Target, stage III sporulation protein AB from Jeotgalibacillus: MFSFGAACIILSFTLEGMRRASLLIRRRQLLLECVRLCKWMEREAVDRRATISEMVTLQKERESLLSDFLTQIENEIAEKSFDQVWKETVSTHSTFSCLSKEDTKWVEKISHAFNHIQLESLEKELKFITSGLQSAYDNACDNEGKFVKIYRTLGFITGLIAVLLLI

Starting antibody Fv: VH: QVQLQQSGAELVKPGASVKLSCKASGYTFTSYYMNWVRQRPEQGLEWIGWINPNNGKTQYNEKFKGKATLTTDTSSSTAYMQLSRLTSEDSAVYFCARAFLVDPFDYWGQGTLVTVSA VL: DIVMTQSPATLSVTPGDRVSLSCRASQSIYDYLHWYQQKSHESPRLLIKYATTLVSGIPSRFSGSGSGSDFTLSINSVEPEDVGVYYCQNAYDAPYTFGAGTKLELK

This is the structural model for those sequences.
Amino acid sequence: MFSFGAACIILSFTLEGMRRASLLIRRRQLLLECVRLCKWMEREAVDRRATISEMVTLQKERESLLSDFLTQIENEIAEKSFDQVWKETVSTHSTFSCLSKEDTKWVEKISHAFNHIQLESLEKELKFITSGLQSAYDNACDNEGKFVKIYRTLGFITGLIAVLLLI
Amino acid sequence: QVQLQQSGAELVKPGASVKLSCKASGYTFTSYYMNWVRQRPEQGLEWIGWINPNNGKTQYNEKFKGKATLTTDTSSSTAYMQLSRLTSEDSAVYFCARAFLVDPFDYWGQGTLVTVSA
Amino acid sequence: DIVMTQSPATLSVTPGDRVSLSCRASQSIYDYLHWYQQKSHESPRLLIKYATTLVSGIPSRFSGSGSGSDFTLSINSVEPEDVGVYYCQNAYDAPYTFGAGTKLELK
């Protein structure tokens, strides 16, 4: 009975540490895919003159981290403008729950780039957004390298200390 | 006309260090990550790590932390990999490969053979 | 680490054959899988990105399929120039591991 309670306390703190570590990893993975997406959209829109609808359809068919998000975009675009659907979905969709507010603002800017009529302006905006997302990705790699092991270890150690204090 | 030219073959003794180079041309060096890959004679390909030439940030395969150190010189468009504390297990061909970030590796260098023998 | 398992290790074929090379990941990697070809004494060359996307300049006889943990590279009609070793690469999470390779050779 005593050791069962101690085990539960240690497990709880360990699981919380693992959850925080997992969020760092998920942030890195998602930012990488966002950079890939933004760069791909630049190539398709600027070089191939692809429409927004064509690009969403092509990327939805991939089995990527963004598949569920893009499916929701496609389902809602009939009722609202692309810019409105994109921004609302990025801010609310569970796919992006691992991102910071700053990260999310970069992803939201992607739809704004497509408000430009001129190809030169669209290209410039997409390159700017790609650079911002790439910087966020580099930050995510750095945070993962620094903190994943610490969060996992600290969760377990904090649980041990909590048990010792209750004795 | 993207081209990655790697330095020549190296013959070194156990315990020594070696610094391999990869000179890039035909593209904006700071816009792409440089990845490094090892190919041992009886083994396939092993990812070592990447470096972002724009800011010097790196990510390493845990297996190669402490073994490999990645650097760049943006003025000469050259990426470097230093291998330290070499053993016979490090005898291999080492490739550099360009990627937008970490994937895909769309252009590869010709490879540098490193031979570690007593 | 994500382990990439390729089979068969060696595949002997006659020109004109249709062949399939298997790659299996130790966990789901969605479609974050690339295929490379390495001919004797050459550097690897990218063939397929993101499991199914044929790279510009690669012959249309090459195709990729699969997602999740099971992937296939197909060559519709093998040509003598296709001899070499084919590698799949995990691109989902670091370390970005390669399979052991499948050697394609002519009978």

Heavy- and light-chain residues carry the prefixes H: and L: and are numbered sequentially along each chain; unprefixed residues belong to the target. The site is mostly helical. At the start, CDR-H1 and CDR-H2 hydrogen-bond to Asp138, CDR-H3 lies against Leu32, Val35, Lys39 and Gln134, and the light chain reaches Arg36 and the stretch from Arg62 to Leu65. All structures and binding effects here are computed, and none has been tested experimentally.

## Variant 1

Predicted affinity following H:F100Q, H:D103W and L:D31W turns out far lower. The parent's H:Phe100 rests against Val35 and Lys39, while H:Asp103 and L:Asp31 form salt bridges with Arg36 and Arg62. Tryptophan can supply neither charge, a plausible cost, but the variant cannot be placed reliably.

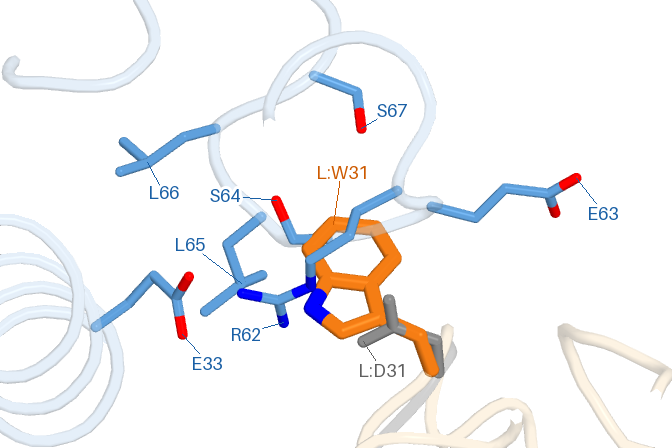
L:D31W near Arg62 and Glu63, overlaid on the parent's pose, with old side chains gray, new ones orange and target residues blue. Throughout, dashed lines are the polar contacts of just the one model drawn; the text goes by what most predictions agree on, which may be fewer bonds.

## Variant 2

With H:K57R and H:F100N, modeled engagement of the target intensifies greatly. H:Arg57 settles against Asp138 and Asn139, which the lysine only grazed, and the smaller, polar H:Asn100 meets Gln134. The whole pose shifts, adding hydrogen bonds from H:Tyr33 to the Gln134 backbone and from H:Gln59 to Tyr137. Either replacement could drive the gain, and both pass into the new parent.

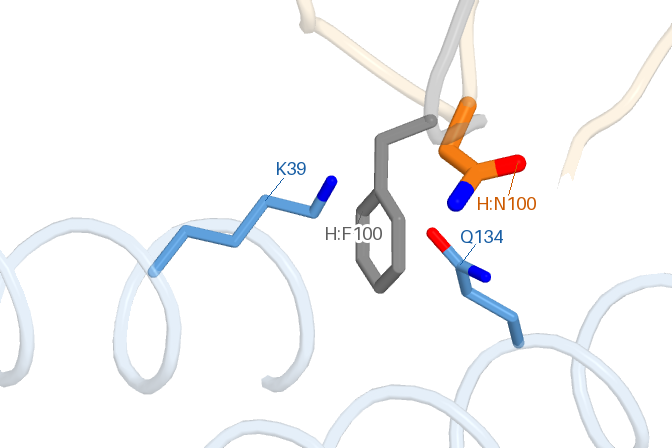
H:F100N beside Lys39 and Gln134, with the old binder overlaid on the new pose.

## Variant 3

Here is what H:L101A, L:Y30W and L:Y50D do: they sharply lower predicted affinity. In the parent, H:Leu101 nestles among Leu32, Val35, Gln134 and Tyr137, while L:Tyr30 touches Arg62 and L:Tyr50 touches Arg43. Alanine probably underfills the leucine's hydrophobic patch, although no dependable pose emerges to show it.

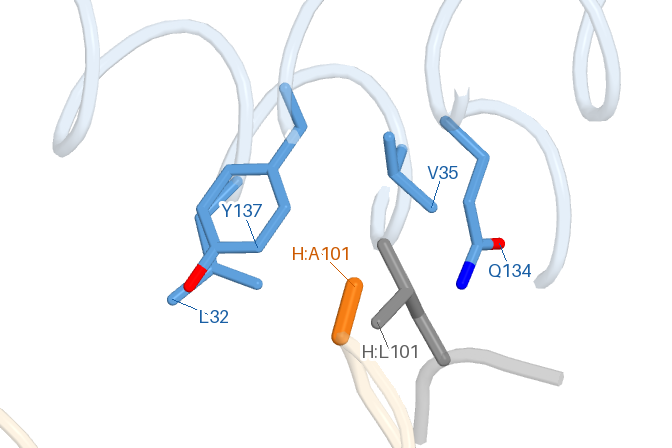
H:L101A among Leu32, Val35, Gln134 and Tyr137.

## Variant 4

Applied to the parent, H:D103G, L:D93G and L:Y96F strongly disfavor binding in the model. Since the pose shift, H:Asp103 pairs with Lys39, L:Asp93 touches Leu32 and L:Tyr96 skims Tyr137. The glycines remove that salt bridge and may loosen both CDR3 loops, but the variant's placement is uncertain.

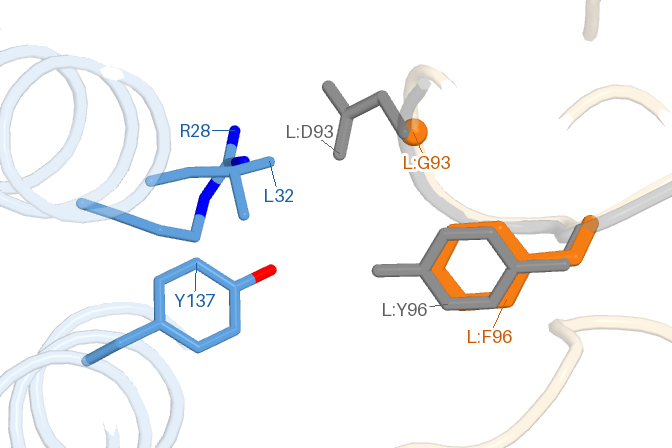
L:D93G and L:Y96F near Arg28, Leu32 and Tyr137, overlaid on the parent's pose.

## Variant 5

For H:R57Y, H:A99G and L:Y30Q, the predicted direction of binding is upward. H:Tyr57 extends the arginine's contacts to Asp142 and hydrogen-bonds to Asn139. L:Gln30 trades a hydrogen bond with the Glu63 backbone for one with Arg62. H:Gly99 makes no lasting contact, but neighboring H:Asn100 gains a hydrogen bond to Gln134. Credit cannot be divided among the replacements, and this variant becomes the parent.

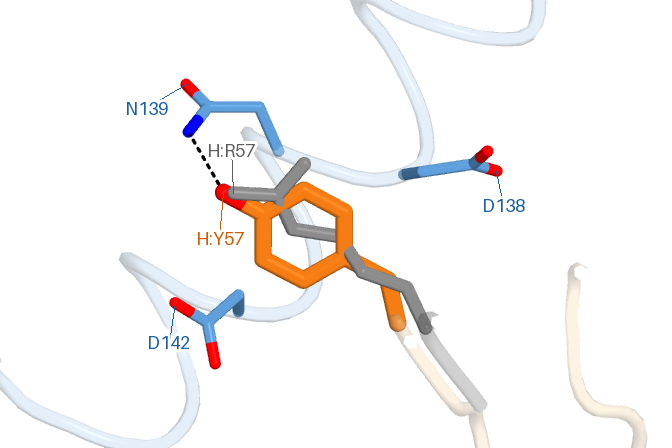
H:R57Y beside Asp138, Asn139 and Asp142.

## Variant 6

As for H:N100D and L:D93Q, the binder is expected to bind worse. H:Asp100 loses the hydrogen bond to Gln134, as does the backbone of H:Leu101, and L:Gln93 only brushes Leu32. Aspartate lacks asparagine's donor group, which may explain the weaker hold on Gln134.

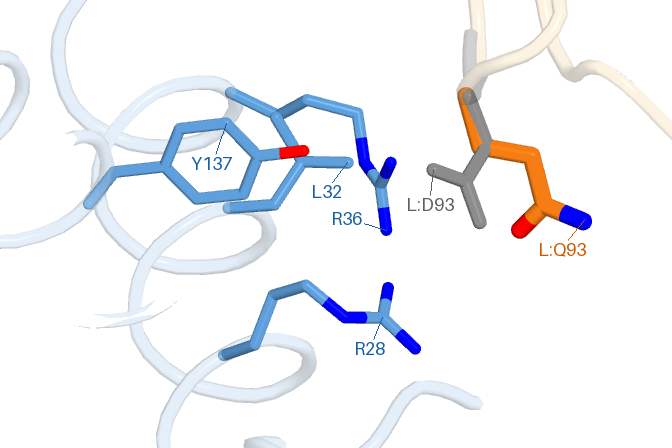
L:D93Q near Arg28, Leu32 and Arg36.

## Variant 7

Computed affinity following H:V102Y and L:Y32W is much lower. H:Tyr102 reaches beyond Lys39 to Leu32, Val35 and Arg36, while L:Trp32 spreads toward Trp40 and Arg43 but loses the tyrosine's hydrogen bond to the Arg36 backbone. The bond between H:Asn100 and Gln134 also disappears. The added bulk seems to disturb existing interactions, so more contact need not be better.

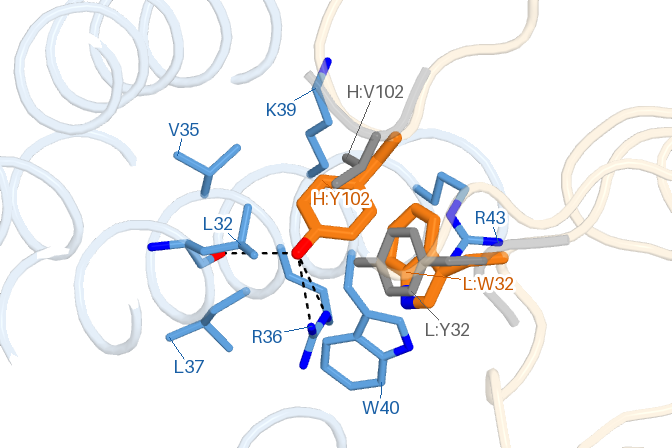
L:Y32W and H:V102Y near Leu32, Arg36, Lys39 and Trp40.

## Variant 8

Predicted engagement by the H:Y57R, L:Y92F variant remains about the same, so the parent stays. H:Arg57 exchanges the Asn139 hydrogen bond for a salt bridge with Asp138, apparently a fair trade. L:Phe92 still hydrogen-bonds to Arg36 through its backbone, which needs no hydroxyl.

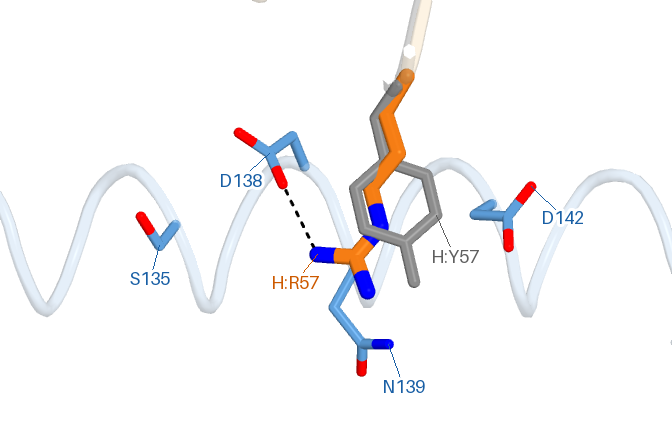
H:Y57R beside Asp138, Asn139 and Asp142.

## Variant 9

Together, H:Y33R and H:N52D lower predicted affinity. H:Arg33 forms a salt bridge with Asp138 where the tyrosine gave a hydrogen bond, but H:Asp52 puts a negative charge in place of another of that residue's donors. Repulsion may outweigh the new bridge, and H:Asn100 also loses touch with Gln134.

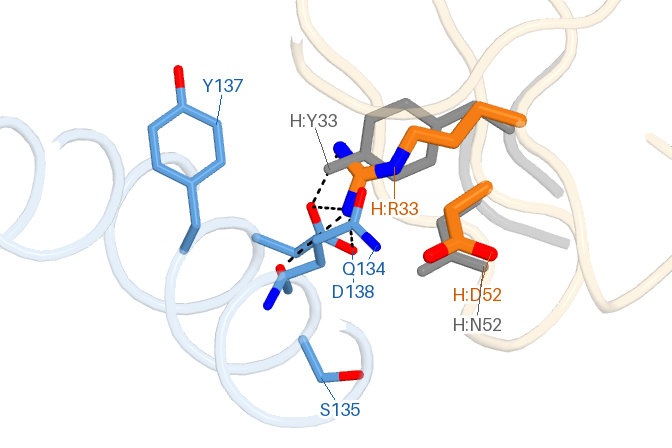
H:Y33R and H:N52D near Gln134 and Asp138.

## Variant 10

Introducing H:Y33F, H:N100D and L:Y96R disfavors modeled binding. Without a hydroxyl, H:Phe33 gives up the hydrogen bond to Asp138. H:Asp100 touches Gln134 but again fails to hydrogen-bond, and L:Arg96 finds no steady partner. The missing donors are a likely cause.

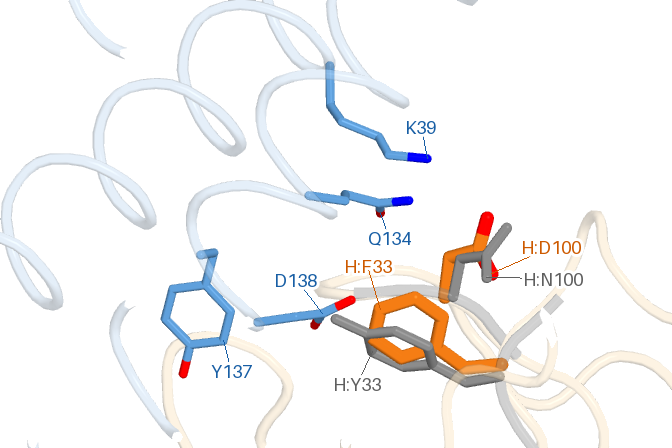
H:Y33F and H:N100D near Gln134 and Asp138.

## Variant 11

With H:Y57F, H:N100Y and L:Q30Y, predicted binding heads steeply downward. The new rings lose the hydrogen bonds to Asn139, Gln134 and Arg62, respectively, and H:Trp50 parts from Tyr137. The result fits the earlier gain when phenylalanine left H:100, suggesting that a large ring suits that position poorly.

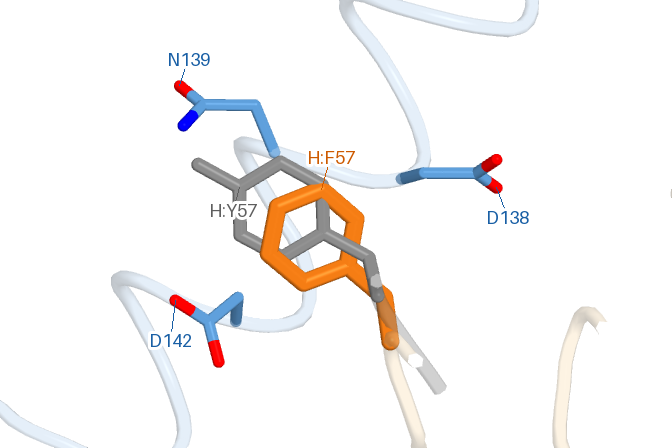
H:Y57F beside Asp138, Asn139 and Asp142.

## Variant 12

Given H:N52E, L:Y50R and L:Y92N, the binder is expected to bind far worse. The replacements put an acid where H:Asn52 bonds to Asp138, put a base where L:Tyr50 meets Arg43, and remove a ring beside Arg36. Like-charge repulsion is a reasonable guess, though the model yields no trustworthy pose.

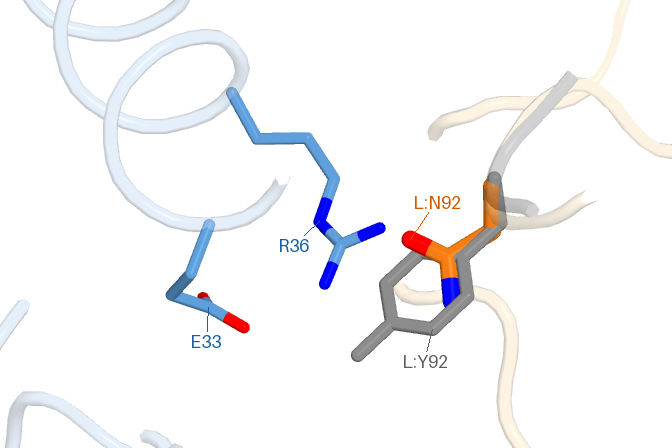
L:Y92N near Glu33 and Arg36, overlaid on the parent's pose.

## Variant 13

Predicted affinity following H:Y57R, L:Q30Y and L:D93R is essentially unchanged, and the parent is kept. H:Arg57 again pairs with Asp138, L:Tyr30 regains its bond to the Glu63 backbone, and L:Arg93 sits only loosely by Leu32. This apparent tolerance at L:30 and L:93 points toward the heavy chain as the source of the losses in variants 6 and 11. It also leaves the gain in variant 5 without a clear explanation, since two of its replacements are undone here.

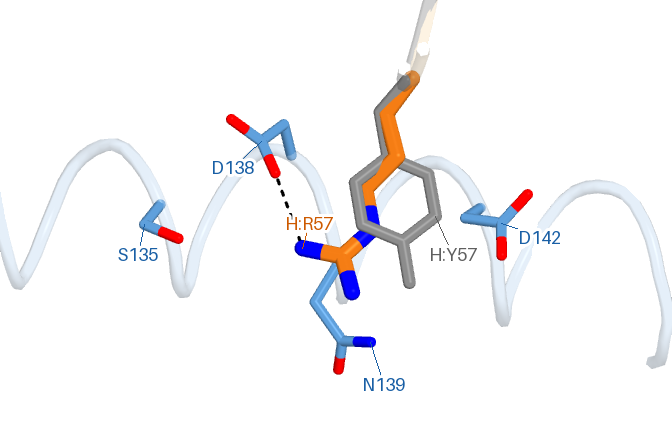
H:Y57R with Ser135, Asp138, Asn139 and Asp142.

## Variant 14

Modeled engagement by the H:N55P, H:V102A variant wanes. H:Ala102 keeps the valine's contact with Lys39, whereas H:Pro55 loses the hydrogen bond to Asp138. Proline, which has no donor and constrains the loop, is the likelier cause.

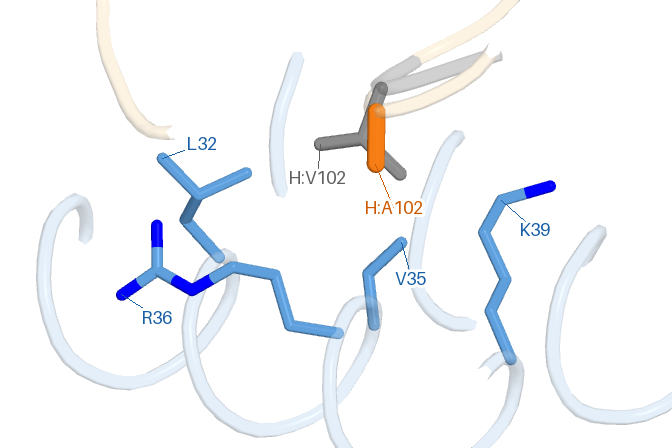
H:V102A near Leu32, Val35, Arg36 and Lys39.

## Variant 15

The pair H:N55T and H:Y57R keeps predicted affinity about level, leaving the parent in place. Threonine's hydroxyl takes over the asparagine's hydrogen bond to Asp138, and H:Arg57 adds its salt bridge. Position H:55 seems to need a donor more than asparagine in particular.

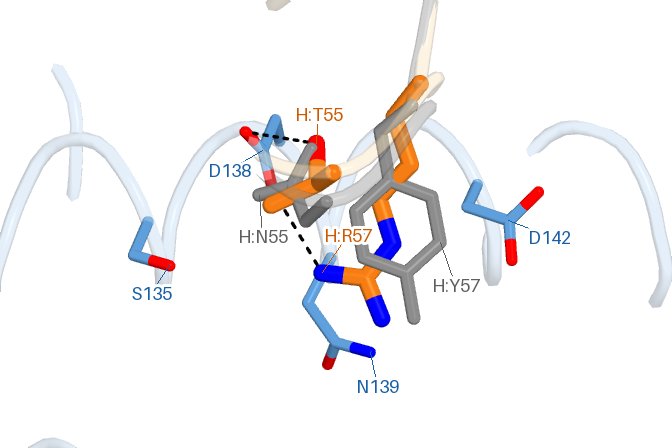
H:Y57R and H:N55T beside Asp138, Asn139 and Asp142.

## What the target wants

The best design is variant 5, which carries H:K57Y, H:A99G, H:F100N and L:Y30Q and is predicted to bind far better than the start, with a confidently modeled interface.

Its sequence: VH: QVQLQQSGAELVKPGASVKLSCKASGYTFTSYYMNWVRQRPEQGLEWIGWINPNNGYTQYNEKFKGKATLTTDTSSSTAYMQLSRLTSEDSAVYFCARGNLVDPFDYWGQGTLVTVSA VL: DIVMTQSPATLSVTPGDRVSLSCRASQSIQDYLHWYQQKSHESPRLLIKYATTLVSGIPSRFSGSGSGSDFTLSINSVEPEDVGVYYCQNAYDAPYTFGAGTKLELK

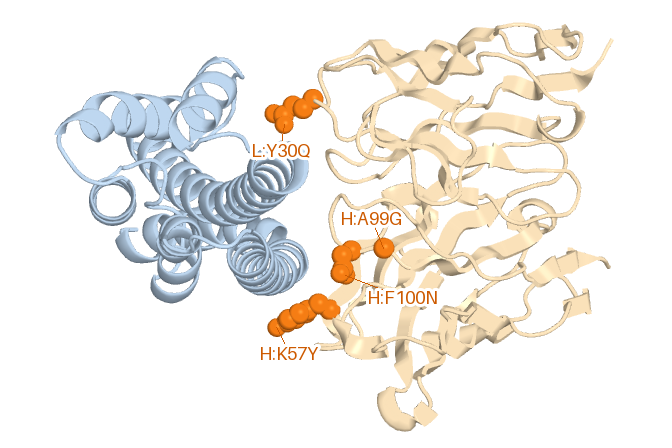
The final complex, with the target pale blue, the binder pale orange and side chains that differ from the start as orange spheres.

The predictions favor surrounding Asp138 with hydrogen-bond donors: tyrosine at H:33, asparagine at H:52, and asparagine or threonine at H:55. Beside them, H:57 accepts tyrosine or arginine. In CDR-H3, they favor a small neutral amide at H:100 for Gln134, leucine at H:101 for the hydrophobic patch, valine at H:102 and an acid at H:103 for Lys39. In the light chain, L:Tyr32 and a ring at L:92 hold Arg36, while L:Asp31 and L:Tyr50 meet Arg43. Positions L:30 and L:93 appear more forgiving.

The changes to avoid, all inferred from combined replacements, are acids or lost donors beside Asp138, aspartate or a large ring at H:100, added bulk at H:102 and L:32 together, and stripping the side chains from H:101 or H:103.